Engineer: How does a nanobody grip a mostly helical surface where greasy side chains lie among polar and charged ones? My target is a LysR family transcriptional regulator.

Target sequence: MEHKLSLDEFDALEQVSTLKKGAKPSACVNRNAKRLSGIKLIAFRRDGGLELTDNGRQFLFIKQCLDGLRTLADGGSHSLPSAVAQFLARKSHIEAANEPGQWQITERGRESLAESASQA

Starting nanobody: DVQLVESGGGLVQPGGSLRLSCAASGRTFSKYGMGWFRQAPGKEREFIGAISRSGDRTYYALSEKGRFTISRDNSKNTLYLQMNSLRPEDTAVYYCAAILFNILGIVVTLYWGQGTLVTVSS

Predicted complex (target, then binder):
């Protein structure tokens, strides 16, 4: 990963993704807004509110995929959000488990998770 | 913000070589991994490869088959693409980009250059 966000910055990014128009941002969002805006993961609307950019949405999706792979690598099987499951299955990183609606990680998925952790 | 300007494009014969440069503004160049992309007329933009911030790791698309080499010089804020054994199908506008993430095969770019045209023709 060429850029690495702290857990606090990730939390802020997720909170922006659910922030309704006109709602007051949390303290977490406020302390991270300049950093996240500076790397163009969020942007200010004309009304001064915050929203995700396309890059921000992609970054959150990548994190959801990595979290999904990590969850499966730590345990035998688990459900995943539909978009995450479709993406990872298409790349052969996961496969259907015996339990309906659940997934398990493949050897290919374990390799990709390890590669992503070592990338700089 | 970062401004990126490609140069070194032009007309080259099949089998020839060409070295593209990408000049970056300011001291922020070393904070980004960098990538090369190309877009042939009527086609979608195609990823060529990327290089880490320090230059110690490179990643290439398989279609390049070892003909292209990416390098960078952080002291000069410059990214390079060395292209050898050029073919007519390499004709395209070549773009450099500052990469925010390259994870799980998803390349997220932050800044783009304006492009430099490479034409491979006899």
């Amino acid at each position: 990963m060429e850029h690495k966000l702290s857990l606090d910055e990730f939390d802020a990014l997720e909170q922006v993704s659910t922030l309704k128009k006109g709602a007051k941002p949390s303290a977490c969002v406020n302390r991270n807004a300049k950093r996240l805006s500076g790397i163009k993961l969020i942007a200010f609307r004309r009304d001064g509110g915050l929203e995700l950019t396309d890059n921000g949405r992609q970054f959150l999706f990548i994190k959801q995929c990595l979290d999904g792979l990590r969850t499966l690598a730590d345990g035998g099987s688990h459900s995943l959000p539909s978009a995450v499951a479709q993406f990872l299955a298409r790349k052969s990183h996961i496969e259907a488990a015996n339990e309906p609606g659940q997934w398990q990680i493949t050897e290919r998925g374990r390799e990709s998770l390890a590669e992503s952790a070592s990338q700089a | 913000d970062v401004q990126l300007v490609e140069s070194g494009g032009g007309l080259v014969q099949p089998g020839g070589s060409l070295r593209l440069s990408c000049a970056a503004s300011g001291r922020t160049f070393s904070k980004y991994g960098m990538g090369w992309f190309r877009q042939a007329p009527g086609k979608e933009r195609e990823f060529i490869g990327a290089i880490s911030r320090s230059g110690d790791r490179t990643y290439y698309a398989l279609s390049e088959k070892g003909r292209f080499t990416i390098s960078r010089d952080n002291s000069k804020n410059t990214l390079y693409l060395q292209m050898n054994s050029l073919r007519p199908e390499d004709t395209a506008v070549y773009y450099c980009a500052a990469i925010l993430f390259n994870i799980l095969g998803i390349v997220v770019t932050l800044y783009w250059g304006q492009g430099t045209l490479v034409t491979v023709s006899s």

Analyst: It has to cover the greasy groups without stranding polar ones away from water. All structures and outcomes here are computed, not measured. Numbering runs sequentially along each chain, without an antibody scheme, and the parent is the best design so far.

Engineer: In the binder's CDR3 loop, Phe101 rests on target Met1, His3 and Phe59, and Ile103 on target Met1, Ile62 and Leu66. Would F101K with I103S hurt binding?

Analyst: Yes, it's predicted to hurt badly. No reliable bound arrangement emerges. Lost hydrophobic contact is a plausible cause, but this step cannot separate the changes.

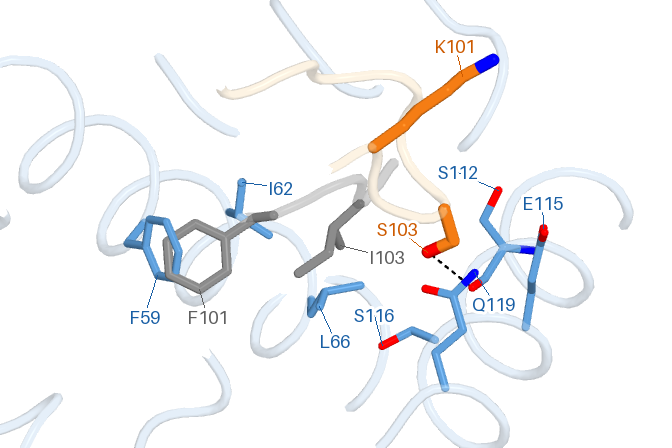
F101K and I103S near target Phe59, Ile62 and Leu66, with old side chains gray, new ones orange and target residues blue. Throughout, dashed lines are the polar contacts of just the one model drawn; the text goes by what most predictions agree on, which may be fewer bonds.

Engineer: In CDR3, Asn102 grazes target Gln119, and Thr109's backbone hydrogen-bonds to target Asn55. Would ordering N102F with T109V give me a better binder?

Analyst: Yes, a better one is predicted, and it becomes the parent. Phe102 takes over target Met1 from Phe101, Val109 keeps the backbone bond, and binder Leu110 gains a backbone bond to target Lys40. Extra nonpolar surface may help, though neither change earns the credit alone.

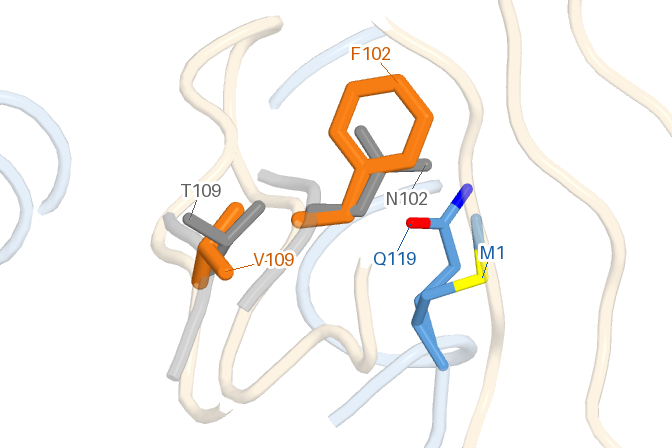
N102F and T109V, with target Met1 and Gln119.

Engineer: CDR3's Leu100 nestles against target His3, Ile39 and Leu41. Before I order L100V, does it hurt binding?

Analyst: Yes, predicted binding suffers greatly, with no convincing placement. Valine is probably too short to reach across that patch.

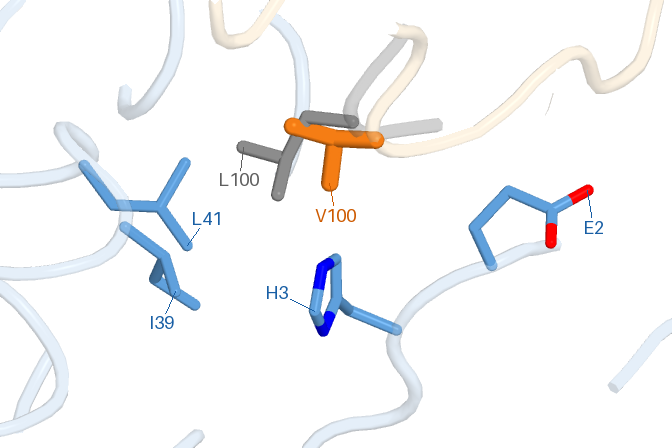
L100V beside target His3, Ile39 and Leu41.

Engineer: CDR2's Arg53 brushes target Glu2, while CDR3's Leu104 lies against target Cys65 and Leu66. Would R53Y with L104Q weaken the grip?

Analyst: Yes, a large loss is expected, and the docking becomes uncertain. I suspect polar glutamine on a greasy surface, but the tyrosine could contribute.

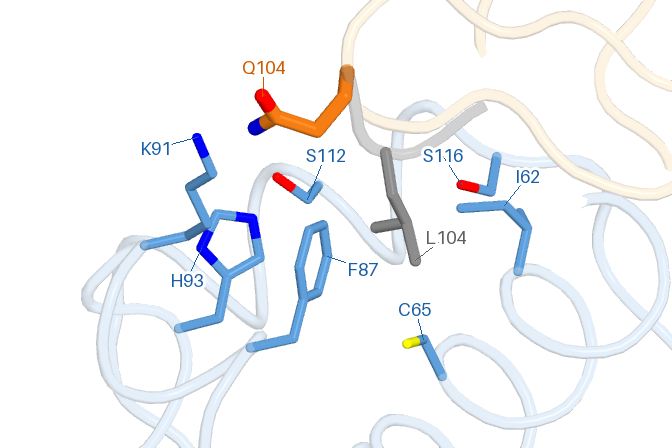
L104Q near target Ile62, Cys65 and Phe87.

Engineer: CDR3's Leu110 contacts target Ile39 and Lys40, with that backbone bond to the latter. Would L110Y improve on the parent?

Analyst: No, it's modelled as far worse. Tyr110 keeps only Ile39. Binder Phe101 gains target Ile62, while binder Leu104 loses target Cys65, suggesting that the bulky ring shifts the loop.

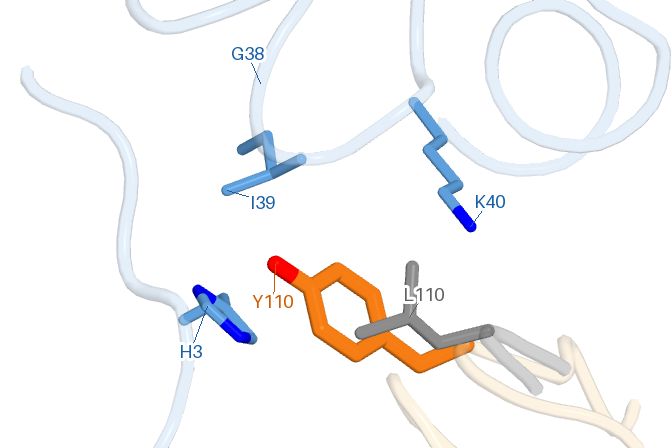
L110Y beside target Ile39 and Lys40.

Engineer: Before I replace that same leucine on Ile39 and Lys40 through L110N, does binding suffer?

Analyst: No, the prediction is essentially neutral. Asn110 hydrogen-bonds to target Asn55 and the backbone of target Ile39, which may repay the lost packing. The parent keeps leucine.

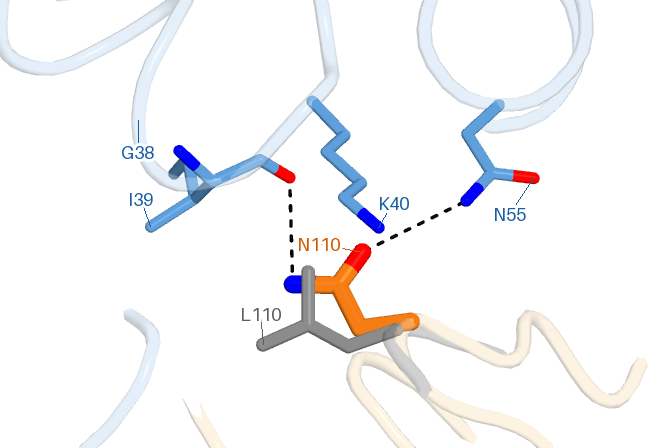
L110N with target Ile39, Lys40 and Asn55.

Engineer: CDR3's Val107 only skims target Gln58. Would V107W hurt?

Analyst: Yes, it's predicted to hurt severely, leaving no dependable complex. Valine's slight contact doesn't explain that; perhaps the loop cannot accommodate tryptophan.

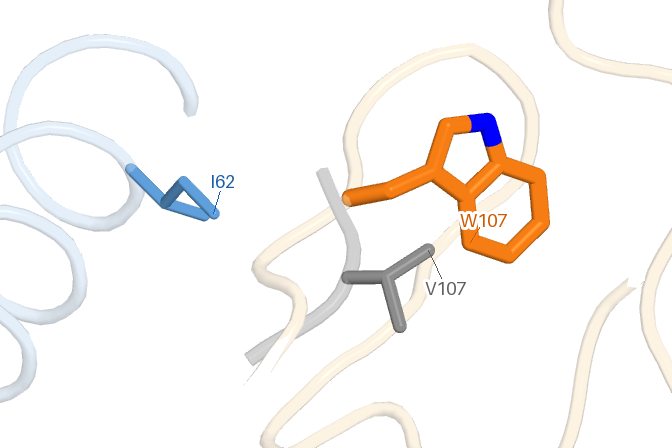
V107W near target Ile62.

Engineer: CDR1's Gly33 hardly meets target Met1. Would G33A give me a better binder?

Analyst: No, an equivalent one by prediction, so glycine stays. Ala33 makes no lasting contact, and binder Leu110 loses its backbone bond to target Lys40, apparently at little cost.

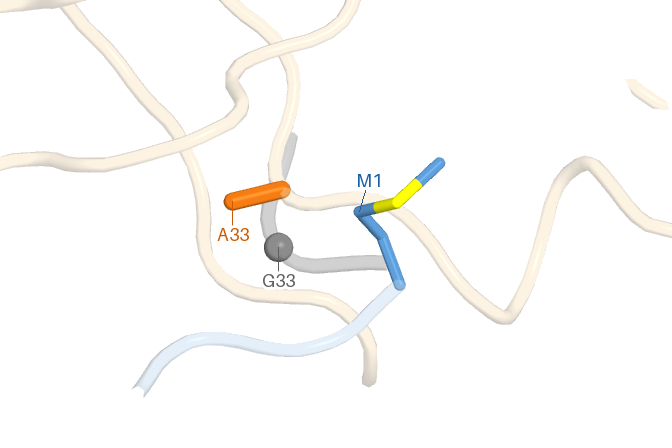
G33A near target Met1.

Engineer: Binder Phe101 now sits on target His3, Leu41 and Phe59, and CDR3's Tyr111 grazes target Lys40. Before I order F101W with Y111F, do they hurt?

Analyst: Yes, computed binding falls sharply. Trp101 trades target Leu41 for Lys4, and Phe111 still grazes Lys40. Binder Leu110 loses its contact with target Ile39 and its backbone bond. The larger ring may displace the loop, though neither change is isolated.

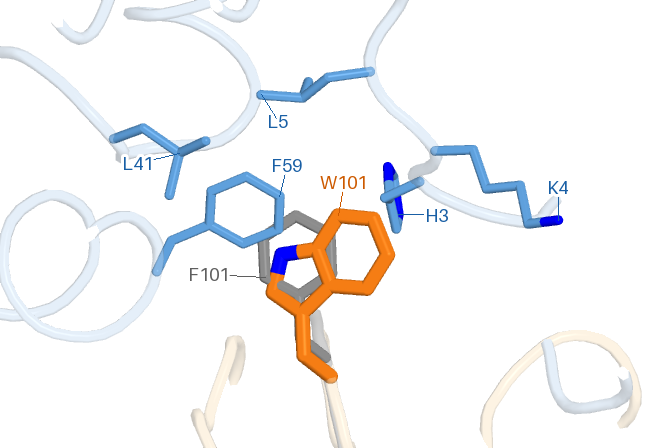
F101W among target His3, Lys4, Leu41 and Phe59.

Engineer: Back to binder Leu100, against target His3, Ile39 and Leu41. Would L100S hurt how it sticks?

Analyst: Yes, heavily, in the prediction, and no clear binding mode remains. Small, polar serine presumably leaves the patch uncovered.

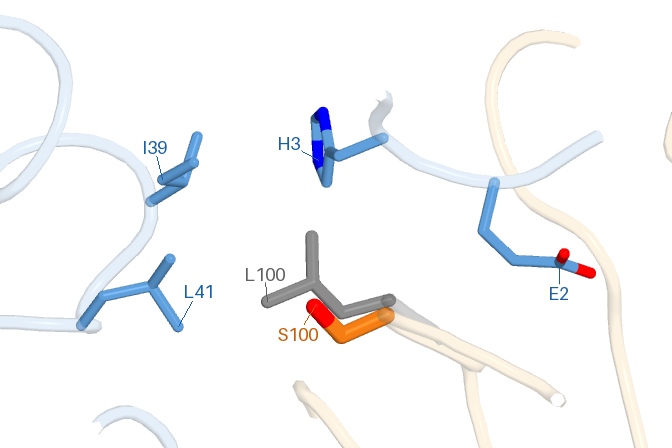
L100S beside target His3, Ile39 and Leu41.

Engineer: Would a larger residue on that patch, L100Y, improve binding if paired with S52G? CDR2's Ser52 just brushes target Met1.

Analyst: No, the pair is expected to be far worse, with no trustworthy placement. S52G clouds the cause, but all the position 100 results fit a need for leucine's size and shape.

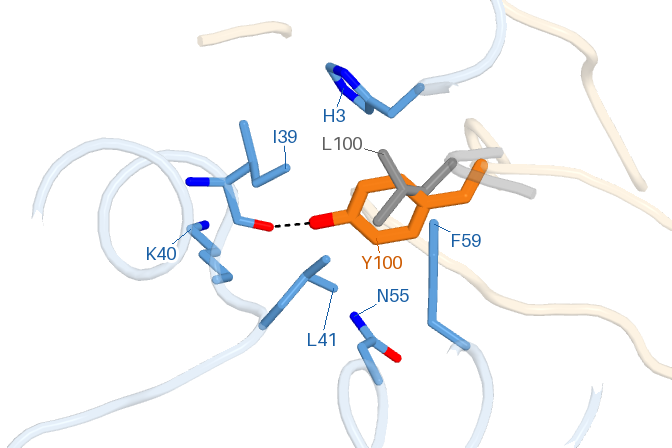
L100Y among target His3, Ile39, Leu41 and Phe59.

Engineer: Binder Tyr111 makes only glancing contact with target Lys40. Before Y111W goes on the order sheet, does it hurt?

Analyst: No, it's predicted to be neutral and isn't carried forward. Tryptophan touches Lys40 just as lightly, so its extra surface probably goes unused.

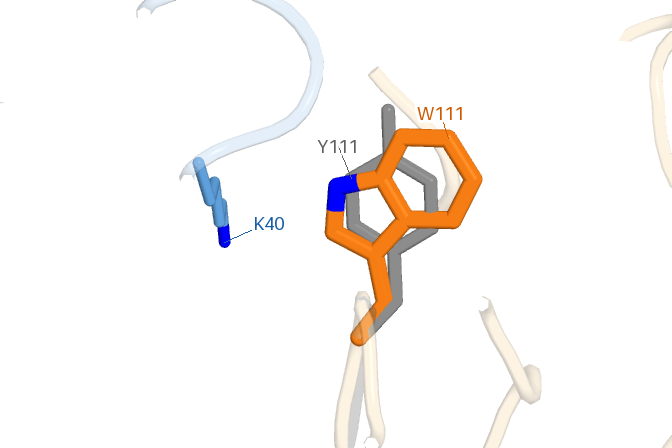
Y111W beside target Lys40.

Engineer: Would F101K alone hurt, removing the ring from target His3, Leu41 and Phe59?

Analyst: No, it's actually predicted to help greatly, and this becomes the parent. Lys101 hydrogen-bonds to the backbone of target His3 and lies along target Phe59 and Ile62. Lysine plausibly suits this spot by pairing a greasy stem with a polar tip. Binder Leu100 gains target Phe59, Ile103 moves from target Leu66 to Glu115 and Ser116, and binder Leu104 loses target Cys65. That casts suspicion on I103S in the first step, although the parent differs too.

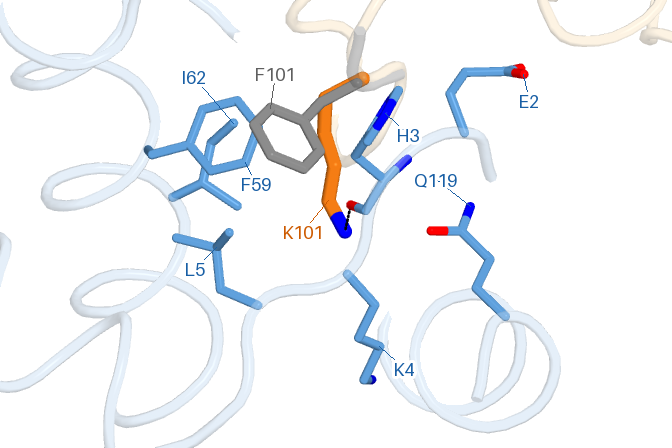
F101K with target His3, Phe59 and Ile62.

Engineer: Binder Leu104 now rests on target Leu66 and Phe87. Would ordering L104T give me a better binder?

Analyst: No, a far worse one is predicted, without a settled complex. Threonine is likely too short and polar for this hydrophobic hollow.

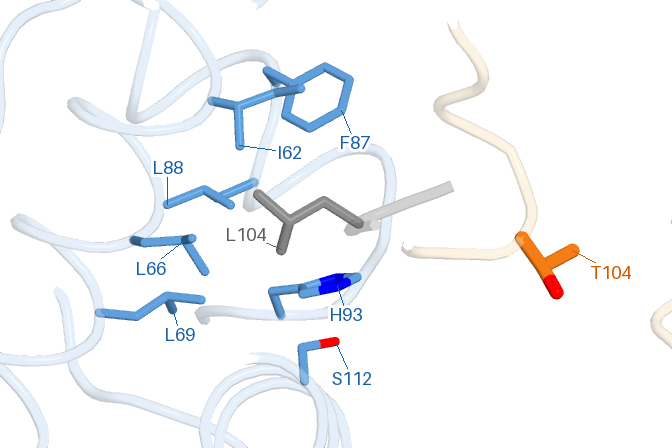
L104T laid onto the parent's pose, near target Leu66 and Phe87.

Engineer: What about L104I, at that same contact with Leu66 and Phe87, plus G33L, where the binder's glycine has no stable contact? Does binding suffer?

Analyst: No, modelled binding is about the same, and the parent stays. Ile104 meets target Ile62, Cys65, Phe87 and His93, while Leu33 finds no steady partner. Keeping hydrophobic bulk at 104 seems sufficient.

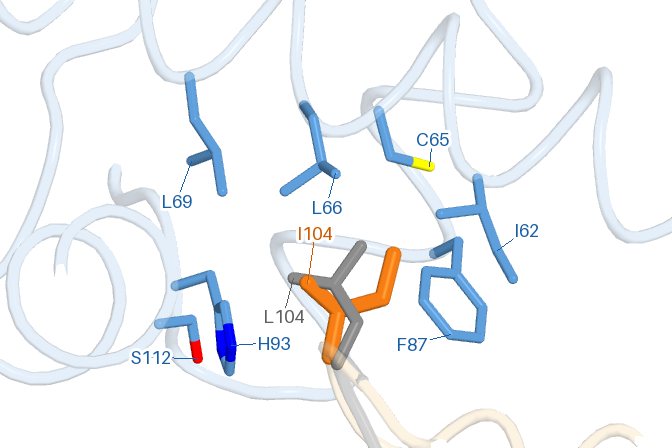
L104I among target Ile62, Cys65, Phe87 and His93.

Engineer: Binder Arg53 now leans on target Met1. Would R53A hurt?

Analyst: No, no real effect is expected, and arginine stays. Ala53 has no persistent contact, suggesting that this interaction is dispensable.

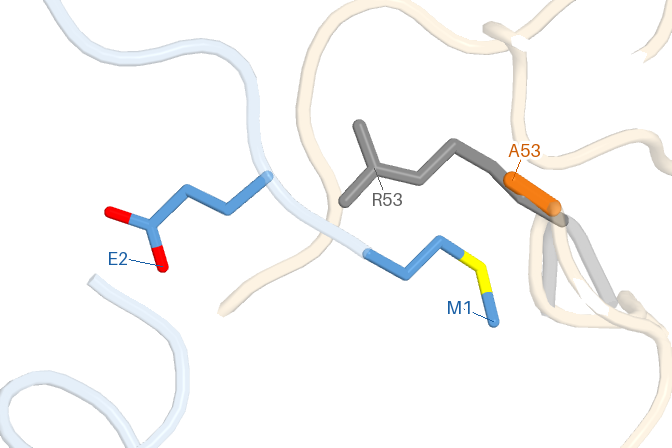
R53A near target Met1 and Glu2.

Engineer: Which design comes out best?

Analyst: The one carrying F101K, N102F and T109V. It is predicted to bind far better than the start, with a confidently modelled interface.

Final sequence: DVQLVESGGGLVQPGGSLRLSCAASGRTFSKYGMGWFRQAPGKEREFIGAISRSGDRTYYALSEKGRFTISRDNSKNTLYLQMNSLRPEDTAVYYCAAILKFILGIVVVLYWGQGTLVTVSS

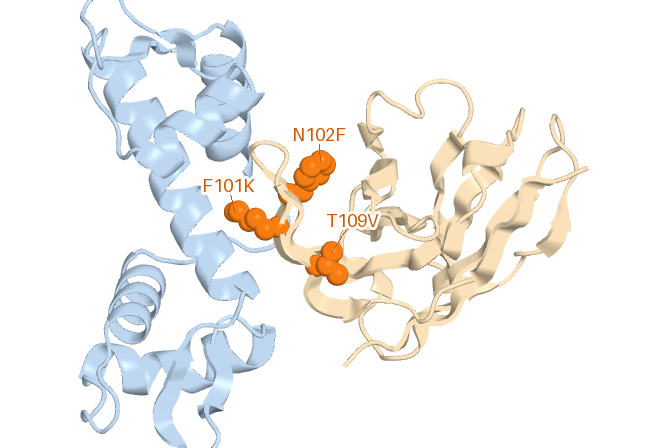
The whole final complex, target pale blue and binder pale orange, with side chains that differ from the start as orange spheres.

Engineer: So what does this target want from a binder?

Analyst: The predictions favor a largely hydrophobic CDR3 secured by backbone hydrogen bonds. They favor leucine at 100 against target His3 and Phe59, lysine at 101 reaching the His3 backbone, and leucine or isoleucine at 104 by target Phe87. Phe102 and Val109 are supported as a pair, with backbone bonds to target Gln119 and Asn55 respectively. Binder Ile103, Ile106 and Val108 cover the helical surface, though none is tested alone. Position 110 accepts leucine's packing or asparagine's hydrogen bonds, and 33, 53 and 111 show some latitude. The predictions argue against shrinking Leu100, putting polar residues at 104, and adding large rings at 107 or 110, and possibly against tryptophan at 101.